Side-chain changes in a nanobody against an ABM domain-containing protein

An arginine on one strand of the target, with an aspartate two positions further along, gives this binding site its most distinctive feature: a pair of opposite charges beside an otherwise largely greasy surface. The target is an ABM domain-containing protein, and the binder is a nanobody, a single antibody domain that reaches its target mainly through three loops (CDR1, CDR2 and CDR3).

Target sequence: MDGTGRIGRLMMMRAQPGRGSELADALVRVAEGLRGFPGCELYLVSQDRSAPDTVRVTEVWADEAAAQAALAAPAADSTAPSVNDVLAMLAGPPERVDVVPLGGVGAGDAGR
Starting nanobody sequence: EVQLVESGGGLVQAGGSLRLSCVASGITPTVQLYAWYRQPPGNERDWVATILGGFIKYADSVKGRFTVSRDNAKNTLYLQMNSLEPEDTATYYCWDFNNNIWGQGTLVTVSS

Here is the predicted structure of the unmutated complex.
């Protein structure tokens, strides 16, 4: 790595049959709870148009420590879904691909 | 620094039992999601079971036969496999979601 420290994650989550929109809504609420969270640069939730029970999250974090802190943080309030609430909707564990963020519009620029 | 080492694989006759271990070393975050996967010879890696805190979920093909447990003092995840069938033959891997790290696997062969 060139020493930027910035990390990206491409997450794919398969909901139990028929629960894709419920999962997507829960993940959007998780994303809303990350507003202003230190080091969270992007947390974009997308539902697969051809497979509605598949939900994808694109994440960019300032560094690994920020991402770990977010995972360990308590739920924002009593109405926000917990990690356990999200996992209960899944047909299996999340799939994760770690990537190097190179840039783009809306998540910080490459090298800027 | 974080590593996972699986052990306990071997040759067993159908109907038999094995207990697999996955020992984690390195930094342990507050919220830990671990999973067991298996890769049958010549096939893709398949999900087996997930553990997060006290929440456990199993693939349908192993429910009632496999049990996941954890010993936090030893940083060890266990997979107890009972009533083994030839189709359970695979290399078994543990996966640490938080660090996105896989072990090297342990081979289980179930003879008919």
């Amino acid at each position: 790595m060139d020493g930027t420290g910035r990390i990206g994650r491409l997450m794919m989550m398969r909901a139990q049959p028929g629960r894709g929109s419920e999962l997507a809504d829960a993940l959007v609420r998780v994303a809303e709870g990350l507003r202003g969270f230190p080091g969270c640069e992007l947390y974009l939730v997308s539902q697969d148009r051809s497979a509605p029970d598949t939900v994808r999250v694109t994440e960019v974090w300032a560094d690994e420590a920020a991402a770990q802190a977010a995972l360990a943080a308590p739920a924002a309030d009593s109405t926000a879904p917990s990690v356990n609430d999200v996992l209960a909707m899944l047909a299996g564990p999340p799939e994760r691909v770690d990537v190097v963020p190179l840039g783009g519009v809306g998540a910080g620029d490459a090298g800027r | 620094e974080v590593q996972l080492v699986e052990s306990g694989g071997g040759l067993v006759q159908a109907g038999g039992s094995l207990r697999l271990s996955c020992v984690a070393s390195g930094i342990t975050p507050t919220v830990q999601l671990y999973a067991w996967y298996r890769q049958p010879p010549g096939n893709e890696r398949d999900w087996v079971a997930t553990i997060l805190g006290g929440f456990i979920k199993y693939a349908d093909s192993v429910k009632g036969r496999f049990t996941v447990s954890r010993d936090n003092a030893k940083n060890t995840l266990y997979l107890q496999m009972n009533s083994l069938e030839p189709e359970d033959t695979a290399t078994y891997y543990c996966w640490d979601f938080n660090n996105n790290i896989w072990g090297q696997g342990t081979l289980v062969t179930v003879s008919s």

Residues are numbered sequentially along each chain, not by an antibody scheme. The charged pair is Arg96 and Asp98 of the target. Around it lie Met11 on a neighboring strand, the helix residues Gln68, Leu71, Ala72, Leu87 and Ala88, and a loop running from Leu90 to Pro94.

In the starting design, CDR3 covered the charged strand. Binder Phe97 packed against target Met11, Pro94 and Arg96, and its backbone hydrogen-bonded to Arg96. Binder Asn98 rested on Leu71 and made backbone hydrogen bonds to Gln68 and Arg96, while Asn100 contacted Arg96 and Asp98 and hydrogen-bonded to the latter. In CDR2, Leu52 packed on Leu87, Phe55 on Ala88, and the Lys57 side chain hydrogen-bonded to the backbone of Leu90. CDR1 contributed Thr30 against Ala72 and Leu33 against Leu87 and Pro94. Framework residues Tyr37 and Trp47 covered Pro93, with Trp47 also touching Gly92. The structures and the outcomes below were all computed, not measured, and experiments could disagree with them.

The first variant combined F55Y+N98L, one mutation in CDR2 and one in CDR3. Phe55 had packed on target Ala88; Asn98 had packed on Leu71 and held Gln68 and Arg96 through its backbone. After F55Y+N98L, the binder was predicted to bind more loosely, and the starting design remained the best design so far. The model gave no reliable placement for this variant, so its new contacts could not be read, and the loss could not be assigned to either mutation.

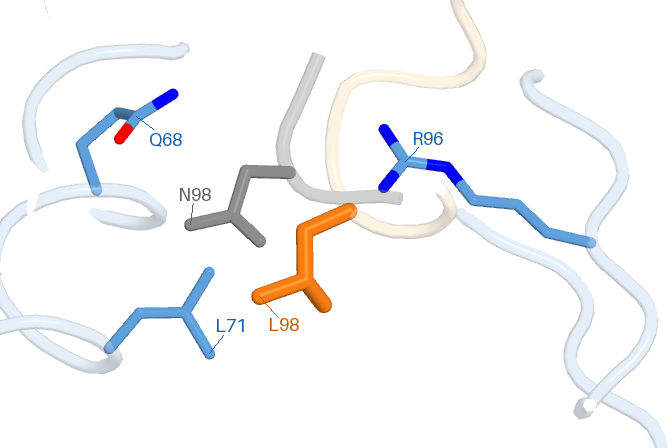
Close-up of N98L with target residues Gln68, Leu71 and Arg96 in blue, the old side chain in gray and the new one in orange. Here and below, any dashes link polar atoms that lie close in one sampled model; the discussion ignores those that don't recur across predictions.

The next variant carried K57Q in CDR2, where the long, positively charged Lys57 side chain had hydrogen-bonded to the backbone of target Leu90. K57Q in the binder was expected to raise affinity for the target, and it was carried forward. Gln57 is neutral and somewhat shorter, yet it made the same hydrogen bond to Leu90. The listed contacts therefore did not explain the gain.

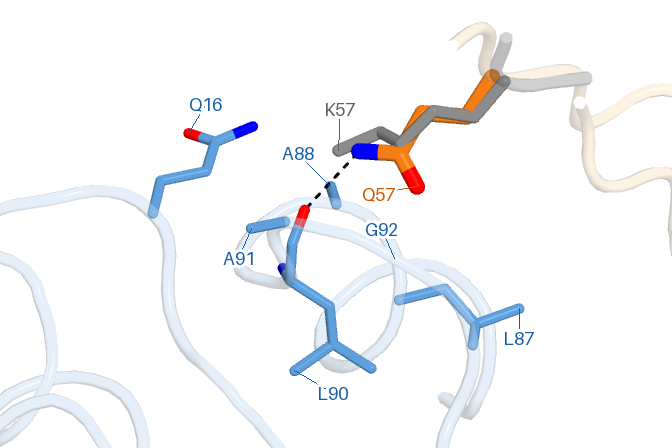
Close-up of K57Q with target residues Gln16, Leu87, Ala88, Leu90, Ala91 and Gly92.

F97V was then tried in CDR3. Phe97 had filled the space against target Met11, Pro94 and Arg96, with its backbone hydrogen-bonded to Arg96. As a result of F97V, predicted affinity decreased sharply, and Phe97 was kept. No trustworthy pose emerged for the variant. Valine is much smaller than phenylalanine and has no aromatic ring, so it probably could not cover the same surface.

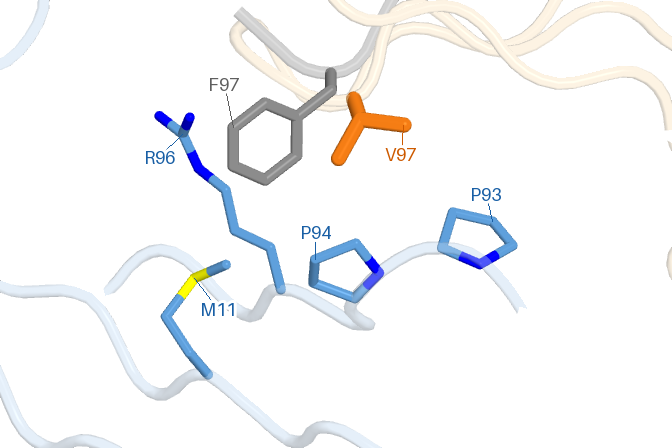
Close-up of F97V with target residues Met11, Pro93, Pro94 and Arg96.

F97M tested a longer, flexible, non-aromatic side chain at the same place, again replacing the ring that lay on Met11, Pro94 and Arg96. The binder with F97M should bind the target far less avidly than the best design so far, according to the prediction, and the mutation was dropped. The placement was again too uncertain to give contacts. Since methionine is closer to phenylalanine in bulk than valine is, the missing aromatic ring may have mattered as well as size.

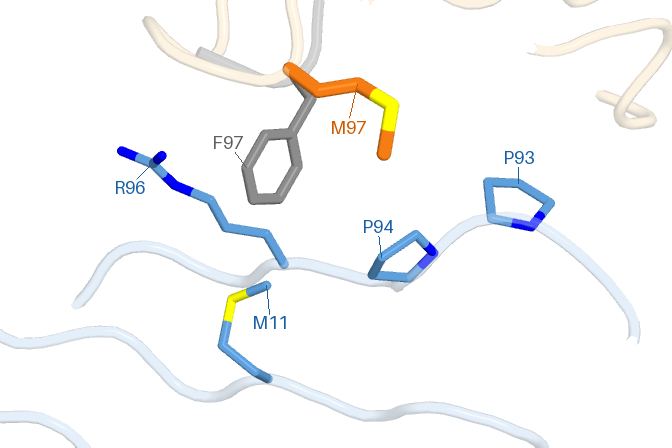
Close-up of F97M with target residues Met11, Pro93, Pro94 and Arg96.

The N100Y variant changed the CDR3 residue facing the charged pair. Asn100, small and polar, had packed on target Arg96 and hydrogen-bonded to Asp98. Versus the best design so far, N100Y was predicted to bind much worse, and Asn100 stayed. The model could not place the variant with confidence. A plausible reason is bulk: tyrosine is far larger than asparagine and may not have fitted where the smaller residue sat.

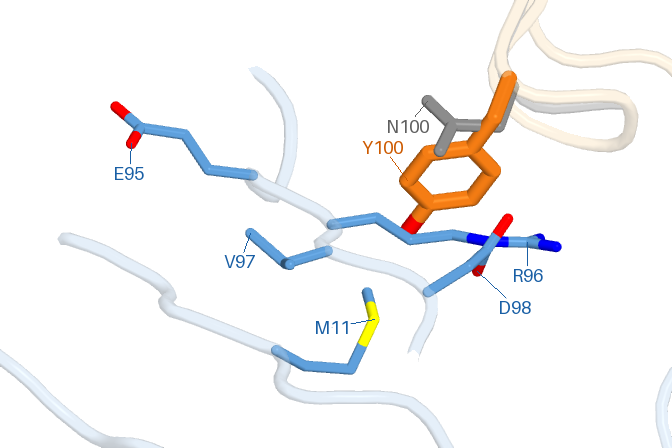
Close-up of N100Y laid onto the earlier design's pose, with target residues Met11, Glu95, Arg96, Val97 and Asp98.

L52I exchanged one greasy CDR2 side chain for another of equal size but different branching. Leu52 had packed on target Leu87. Next to the best design so far, the L52I variant was predicted to bind the target worse, and it was not kept. Ile52 still packed on Leu87, so the contacts did not account for the loss; the changed shape of the side chain is one possibility.

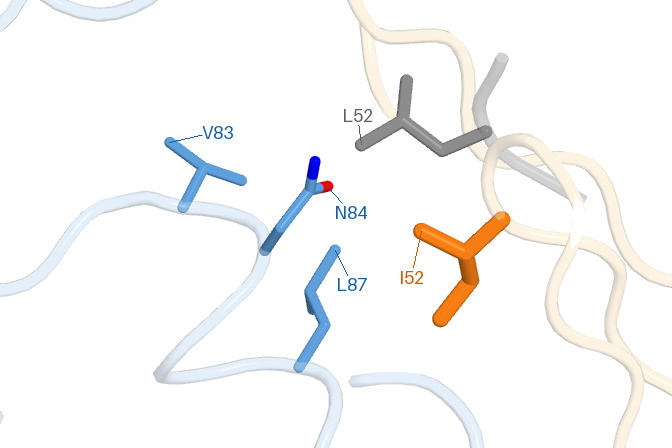
Close-up of L52I with target residues Val83, Asn84 and Leu87.

L52H put a polar, aromatic side chain at that position in place of the leucine resting on target Leu87. After L52H, the binder was predicted to bind much more tightly, and the mutation was carried forward alongside K57Q. His52 kept the contact with Leu87, added packing on Val83 and formed a hydrogen bond to Asn84. Histidine probably suited this spot because it could touch the greasy helix residues and also satisfy a polar neighbor, which leucine cannot do.

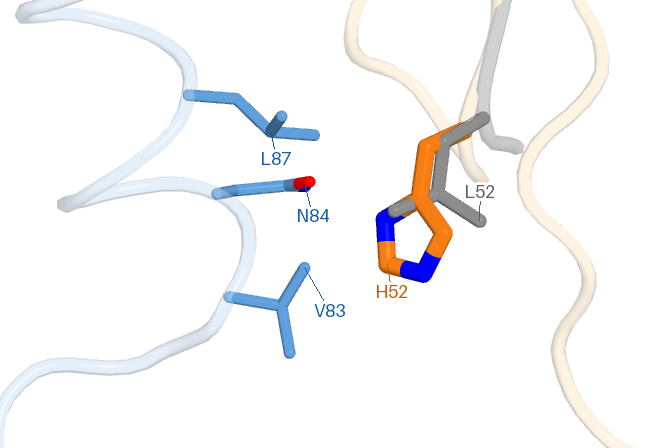
Close-up of L52H with target residues Val83, Asn84 and Leu87.

Q32N shortened a polar side chain in CDR1. Gln32 had made no steady contact with the target. Q32N in the binder was expected to lower affinity for the target by a large margin, so Gln32 was retained. Asn32 made no steady contact either. The effect must have been indirect if it was real, and nothing in the interface showed how it arose.

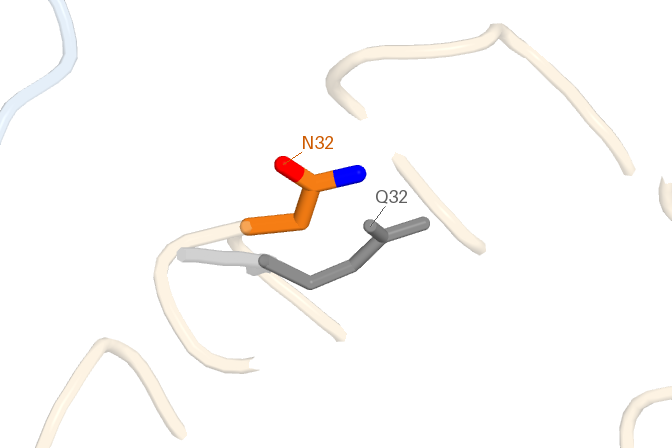
Close-up of Q32N with the old binder laid onto the new pose; no target residue is close enough to be drawn.

V31T, also in CDR1, replaced a greasy side chain with a more polar one of similar size. Val31 had no steady target contact. As a result of V31T, predicted affinity decreased, and the mutation was set aside. Thr31 likewise stayed clear of the target, leaving the loss unexplained by contacts.

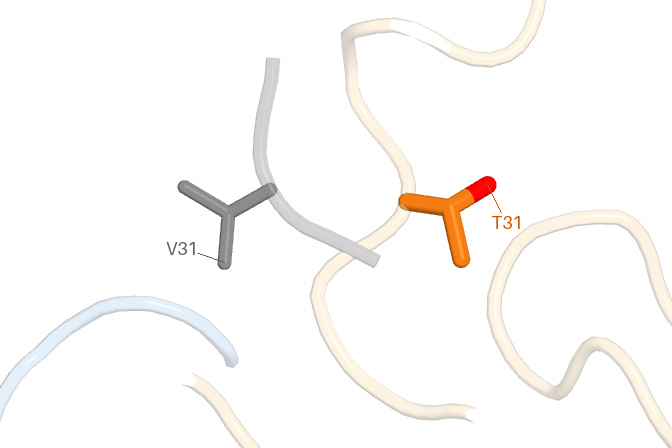
Close-up of V31T with the old binder laid onto the new pose; no target residue is close enough to be drawn.

Two adjacent CDR3 mutations, N98Q+N99S, were then tested together. In the best design so far, Asn98 made backbone hydrogen bonds to target Gln68 and Arg96, and Asn99 only brushed Gln68. The binder with N98Q+N99S should bind the target as avidly as the best design so far, by prediction, and neither mutation was carried forward. The longer Gln98 side chain hydrogen-bonded to Gln68 and packed on Leu71, while the backbone bond to Arg96 remained. Ser99 made slight contact with Arg96, and Phe97 lost its packing there. These gains and losses may have offset each other.

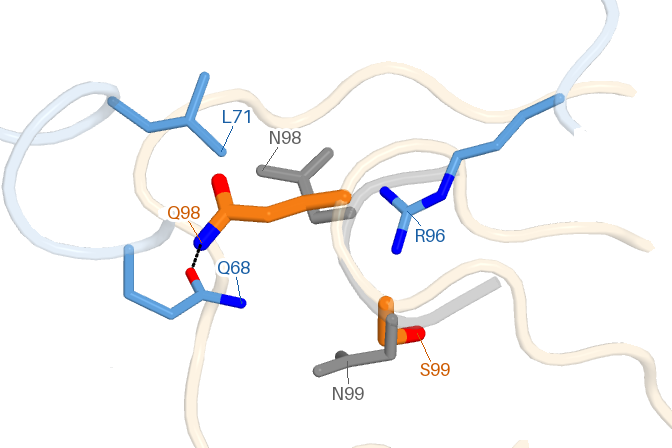
Close-up of N98Q and N99S with target residues Gln68, Leu71 and Arg96.

F55W enlarged the aromatic side chain in CDR2. By this stage Phe55 packed on target Asn84, Leu87 and Ala88. Versus the best design so far, F55W was predicted to bind far worse, and Phe55 was kept. Trp55 still packed on Asn84 and Leu87 but no longer on Ala88. The extra bulk probably fitted less well against this part of the helix.

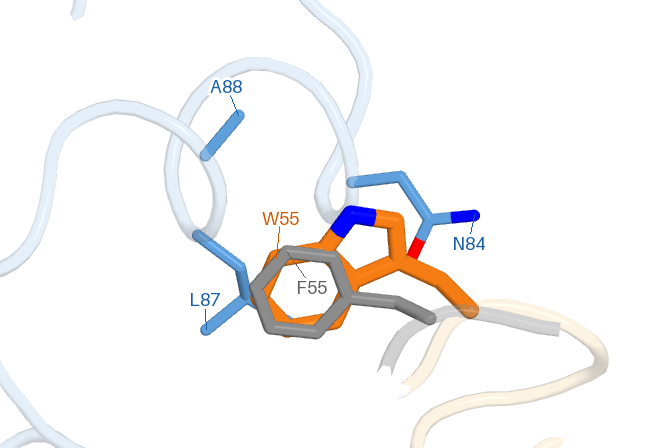
Close-up of F55W with target residues Asn84, Leu87 and Ala88.

F55I took the same position the other way, to a smaller side chain without a ring, again in place of a phenylalanine touching Asn84, Leu87 and Ala88. Next to the best design so far, the F55I variant was predicted to bind the target much worse, and it was rejected. The binder shifted on the target, Ile55 made only slight contact with Asn84, and the Gln57 hydrogen bond to the Leu90 backbone disappeared. Isoleucine was likely too small to hold the surface that phenylalanine had covered.

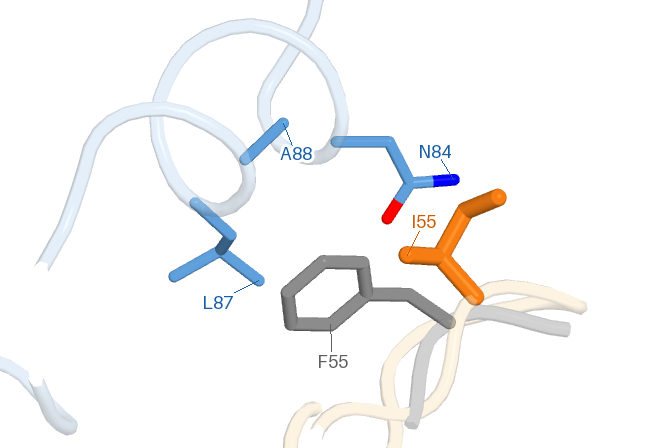
Close-up of F55I with target residues Asn84, Leu87 and Ala88.

F97I returned to the CDR3 phenylalanine, which now packed on target Met11, Leu71, Pro94 and Arg96 and kept its backbone hydrogen bond to Arg96. After F97I, the binder was predicted to bind more loosely, and Phe97 remained. The variant adopted a different pose in which Ile97 made only light contact with Leu71, Val83, Leu87 and Arg96. As with valine and methionine, a side chain without an aromatic ring probably could not replace phenylalanine here.

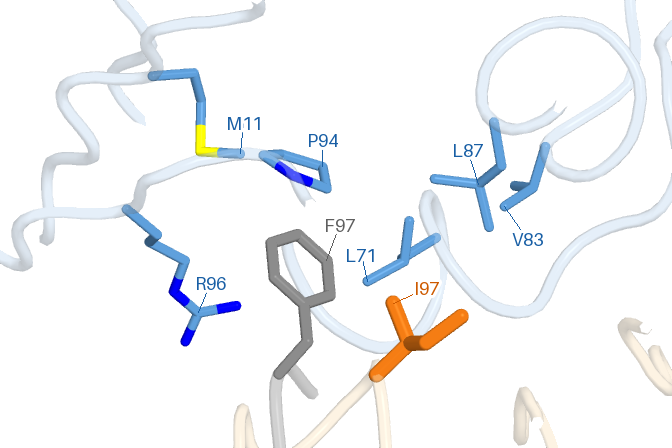
Close-up of F97I with target residues Met11, Leu71, Val83, Leu87, Pro94 and Arg96.

Y34M+G54D paired a CDR1 mutation with one in CDR2. Tyr34 had no steady target contact, and Gly54 only grazed Asn84. Y34M+G54D in the binder was expected to raise affinity for the target, and both mutations were carried forward. Met34 still made no steady contact and Asp54 still only grazed Asn84, but the backbone of His52 gained a hydrogen bond to Asn84. That bond may have contributed to the gain; which mutation was responsible could not be told.

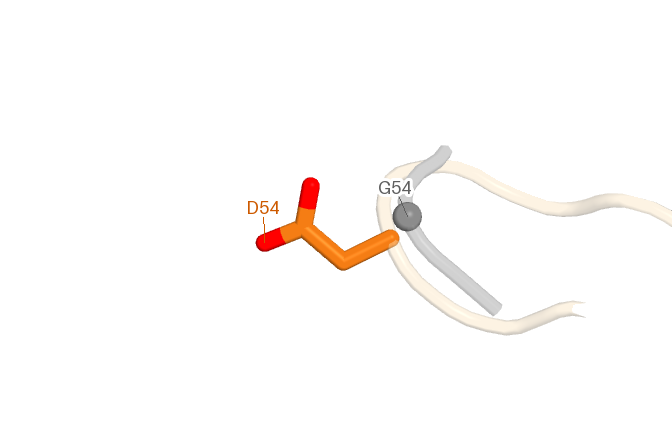
Close-up of G54D; no target residue is close enough to be drawn.

P29L+N99D again joined CDR1 to CDR3. Pro29 had no steady contact with the target, and Asn99 lay at the margin of Gln68. As a result of P29L+N99D, predicted affinity held, and the best design so far was left unchanged. Leu29 remained out of contact, and Asp99 touched Gln68 as slightly as before. Thr30 lost its packing on Ala72, with no visible cost to the prediction.

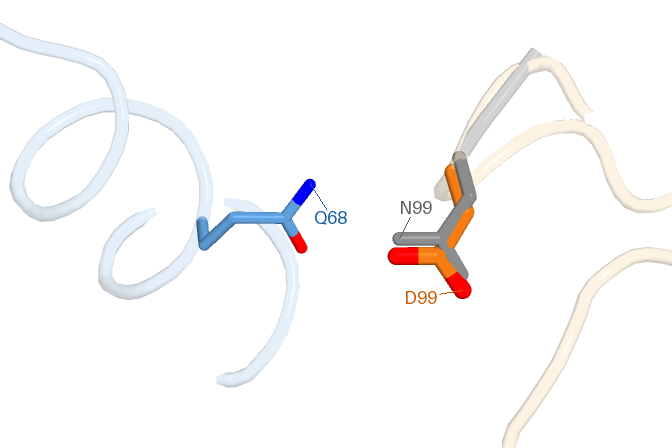
Close-up of N99D with target residue Gln68.

Q57N shortened the CDR2 side chain that hydrogen-bonded to the backbone of target Leu90, while keeping its amide group. The binder with Q57N should bind the target far less avidly than the best design so far, by prediction, and Gln57 was kept. Asn57 packed on Asn84 and lost the bond to Leu90. The binder also shifted: Pro29, Val31 and Leu33 gained contacts with Gln68, Ala72 and Leu71 respectively, while Thr30, Leu33 and Trp47 lost theirs with Ala72, Leu87 and Gly92. The shorter side chain probably could not keep the original hydrogen bond.

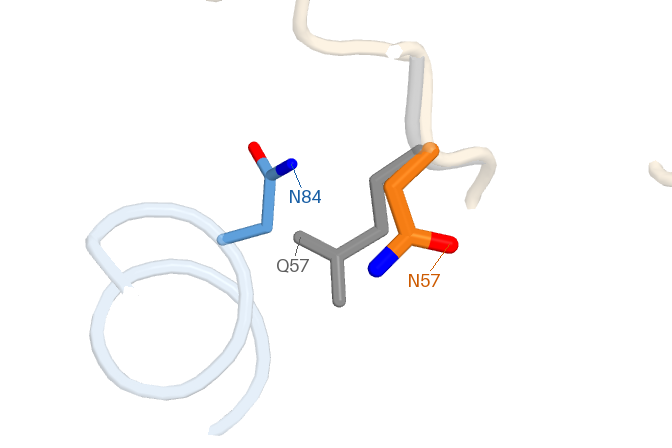
Close-up of Q57N with the old binder laid onto the new pose, showing target residue Asn84.

N100R placed a long, positively charged side chain where Asn100 had packed on target Arg96 and hydrogen-bonded to Asp98. Versus the best design so far, N100R was predicted to bind worse, and it was not adopted. Arg100 formed a salt bridge with Asp98 and a hydrogen bond to the backbone of Arg96, but its charge also lay close to the like charge of Arg96. Leu33 gained packing on Pro94, whereas Thr30, Tyr37 and Phe97 lost contacts with Ala72, Pro93 and Leu71. Repulsion from Arg96 may have offset the new salt bridge.

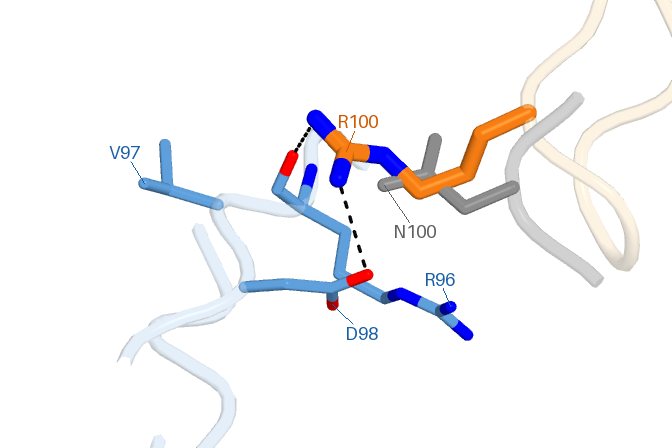
Close-up of N100R with target residues Arg96, Val97 and Asp98.

Q57E kept nearly the size of Gln57 but gave it a negative charge, at the position bonded to the backbone of Leu90. Next to the best design so far, the Q57E variant was predicted to bind the target much worse, and Gln57 stayed. The pose changed, the bond to Leu90 was lost, and Glu57 packed on Asn84 with its charge close to that of Asp85. Repulsion between the two acids was a likely contributor.

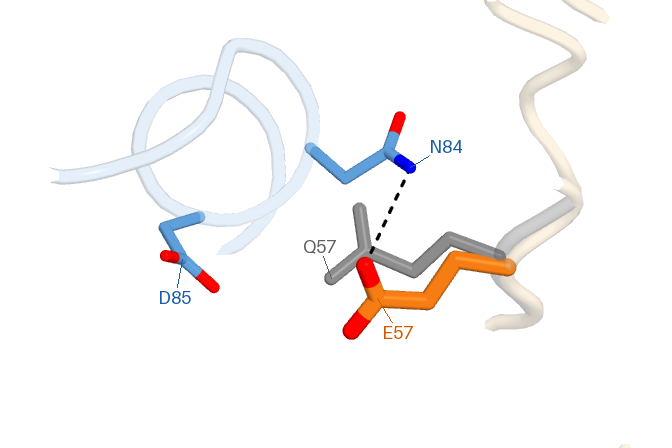
Close-up of Q57E with the old binder laid onto the new pose, showing target residues Asn84 and Asp85.

The overall best design was therefore the one carrying K57Q, L52H and Y34M+G54D, predicted to bind far better than the starting nanobody.

Final nanobody sequence: EVQLVESGGGLVQAGGSLRLSCVASGITPTVQLMAWYRQPPGNERDWVATIHGDFIQYADSVKGRFTVSRDNAKNTLYLQMNSLEPEDTATYYCWDFNNNIWGQGTLVTVSS

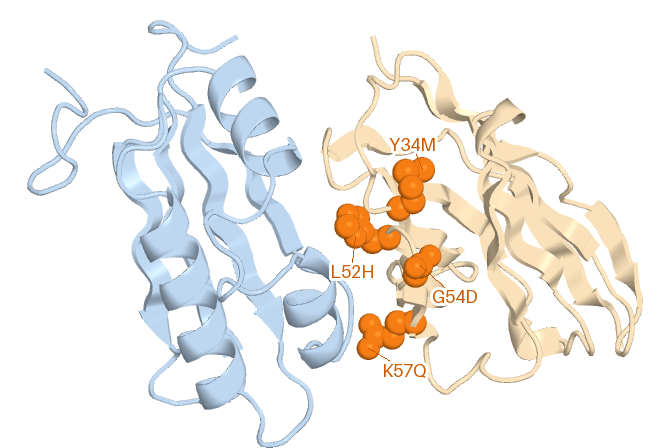
The whole final complex, with the target in pale blue, the binder in pale orange, and the side chains that differ from the start as orange spheres.

Taken together, the predictions favored a binder that covers the greasy helix and loop surfaces while meeting a few polar groups precisely. At position 97 they favored phenylalanine against Met11, Leu71, Pro94 and Arg96; valine, methionine and isoleucine all lost. At position 55 they again favored phenylalanine, with tryptophan and isoleucine both much worse. Tyrosine there was tried only together with N98L, so its own effect is unknown.

Position 52 favored histidine, which could pack on Val83 and Leu87 and hydrogen-bond to Asn84; leucine and isoleucine offered only the greasy contact. Position 57 favored a neutral side chain long enough to reach the backbone of Leu90. Glutamine did better than lysine, although the contacts did not show why, while the shorter asparagine and the acidic glutamate were much worse. At position 100, facing Arg96 and Asp98, small, neutral asparagine was preferred to bulky tyrosine or positively charged arginine, even though arginine gained a salt bridge.

Position 98 relied mainly on its backbone bonds to Gln68 and Arg96. Glutamine was tolerated there alongside N99S, and leucine was never tested alone. In CDR1, the predictions favored leaving Val31 and Gln32 unchanged despite their lack of direct contact, while the value of Met34 could not be separated from that of Asp54. For this target, the predictions thus advise keeping the two phenylalanines, matching polar groups without crowding them, and avoiding an acid near Asp85 or a positive charge beside Arg96.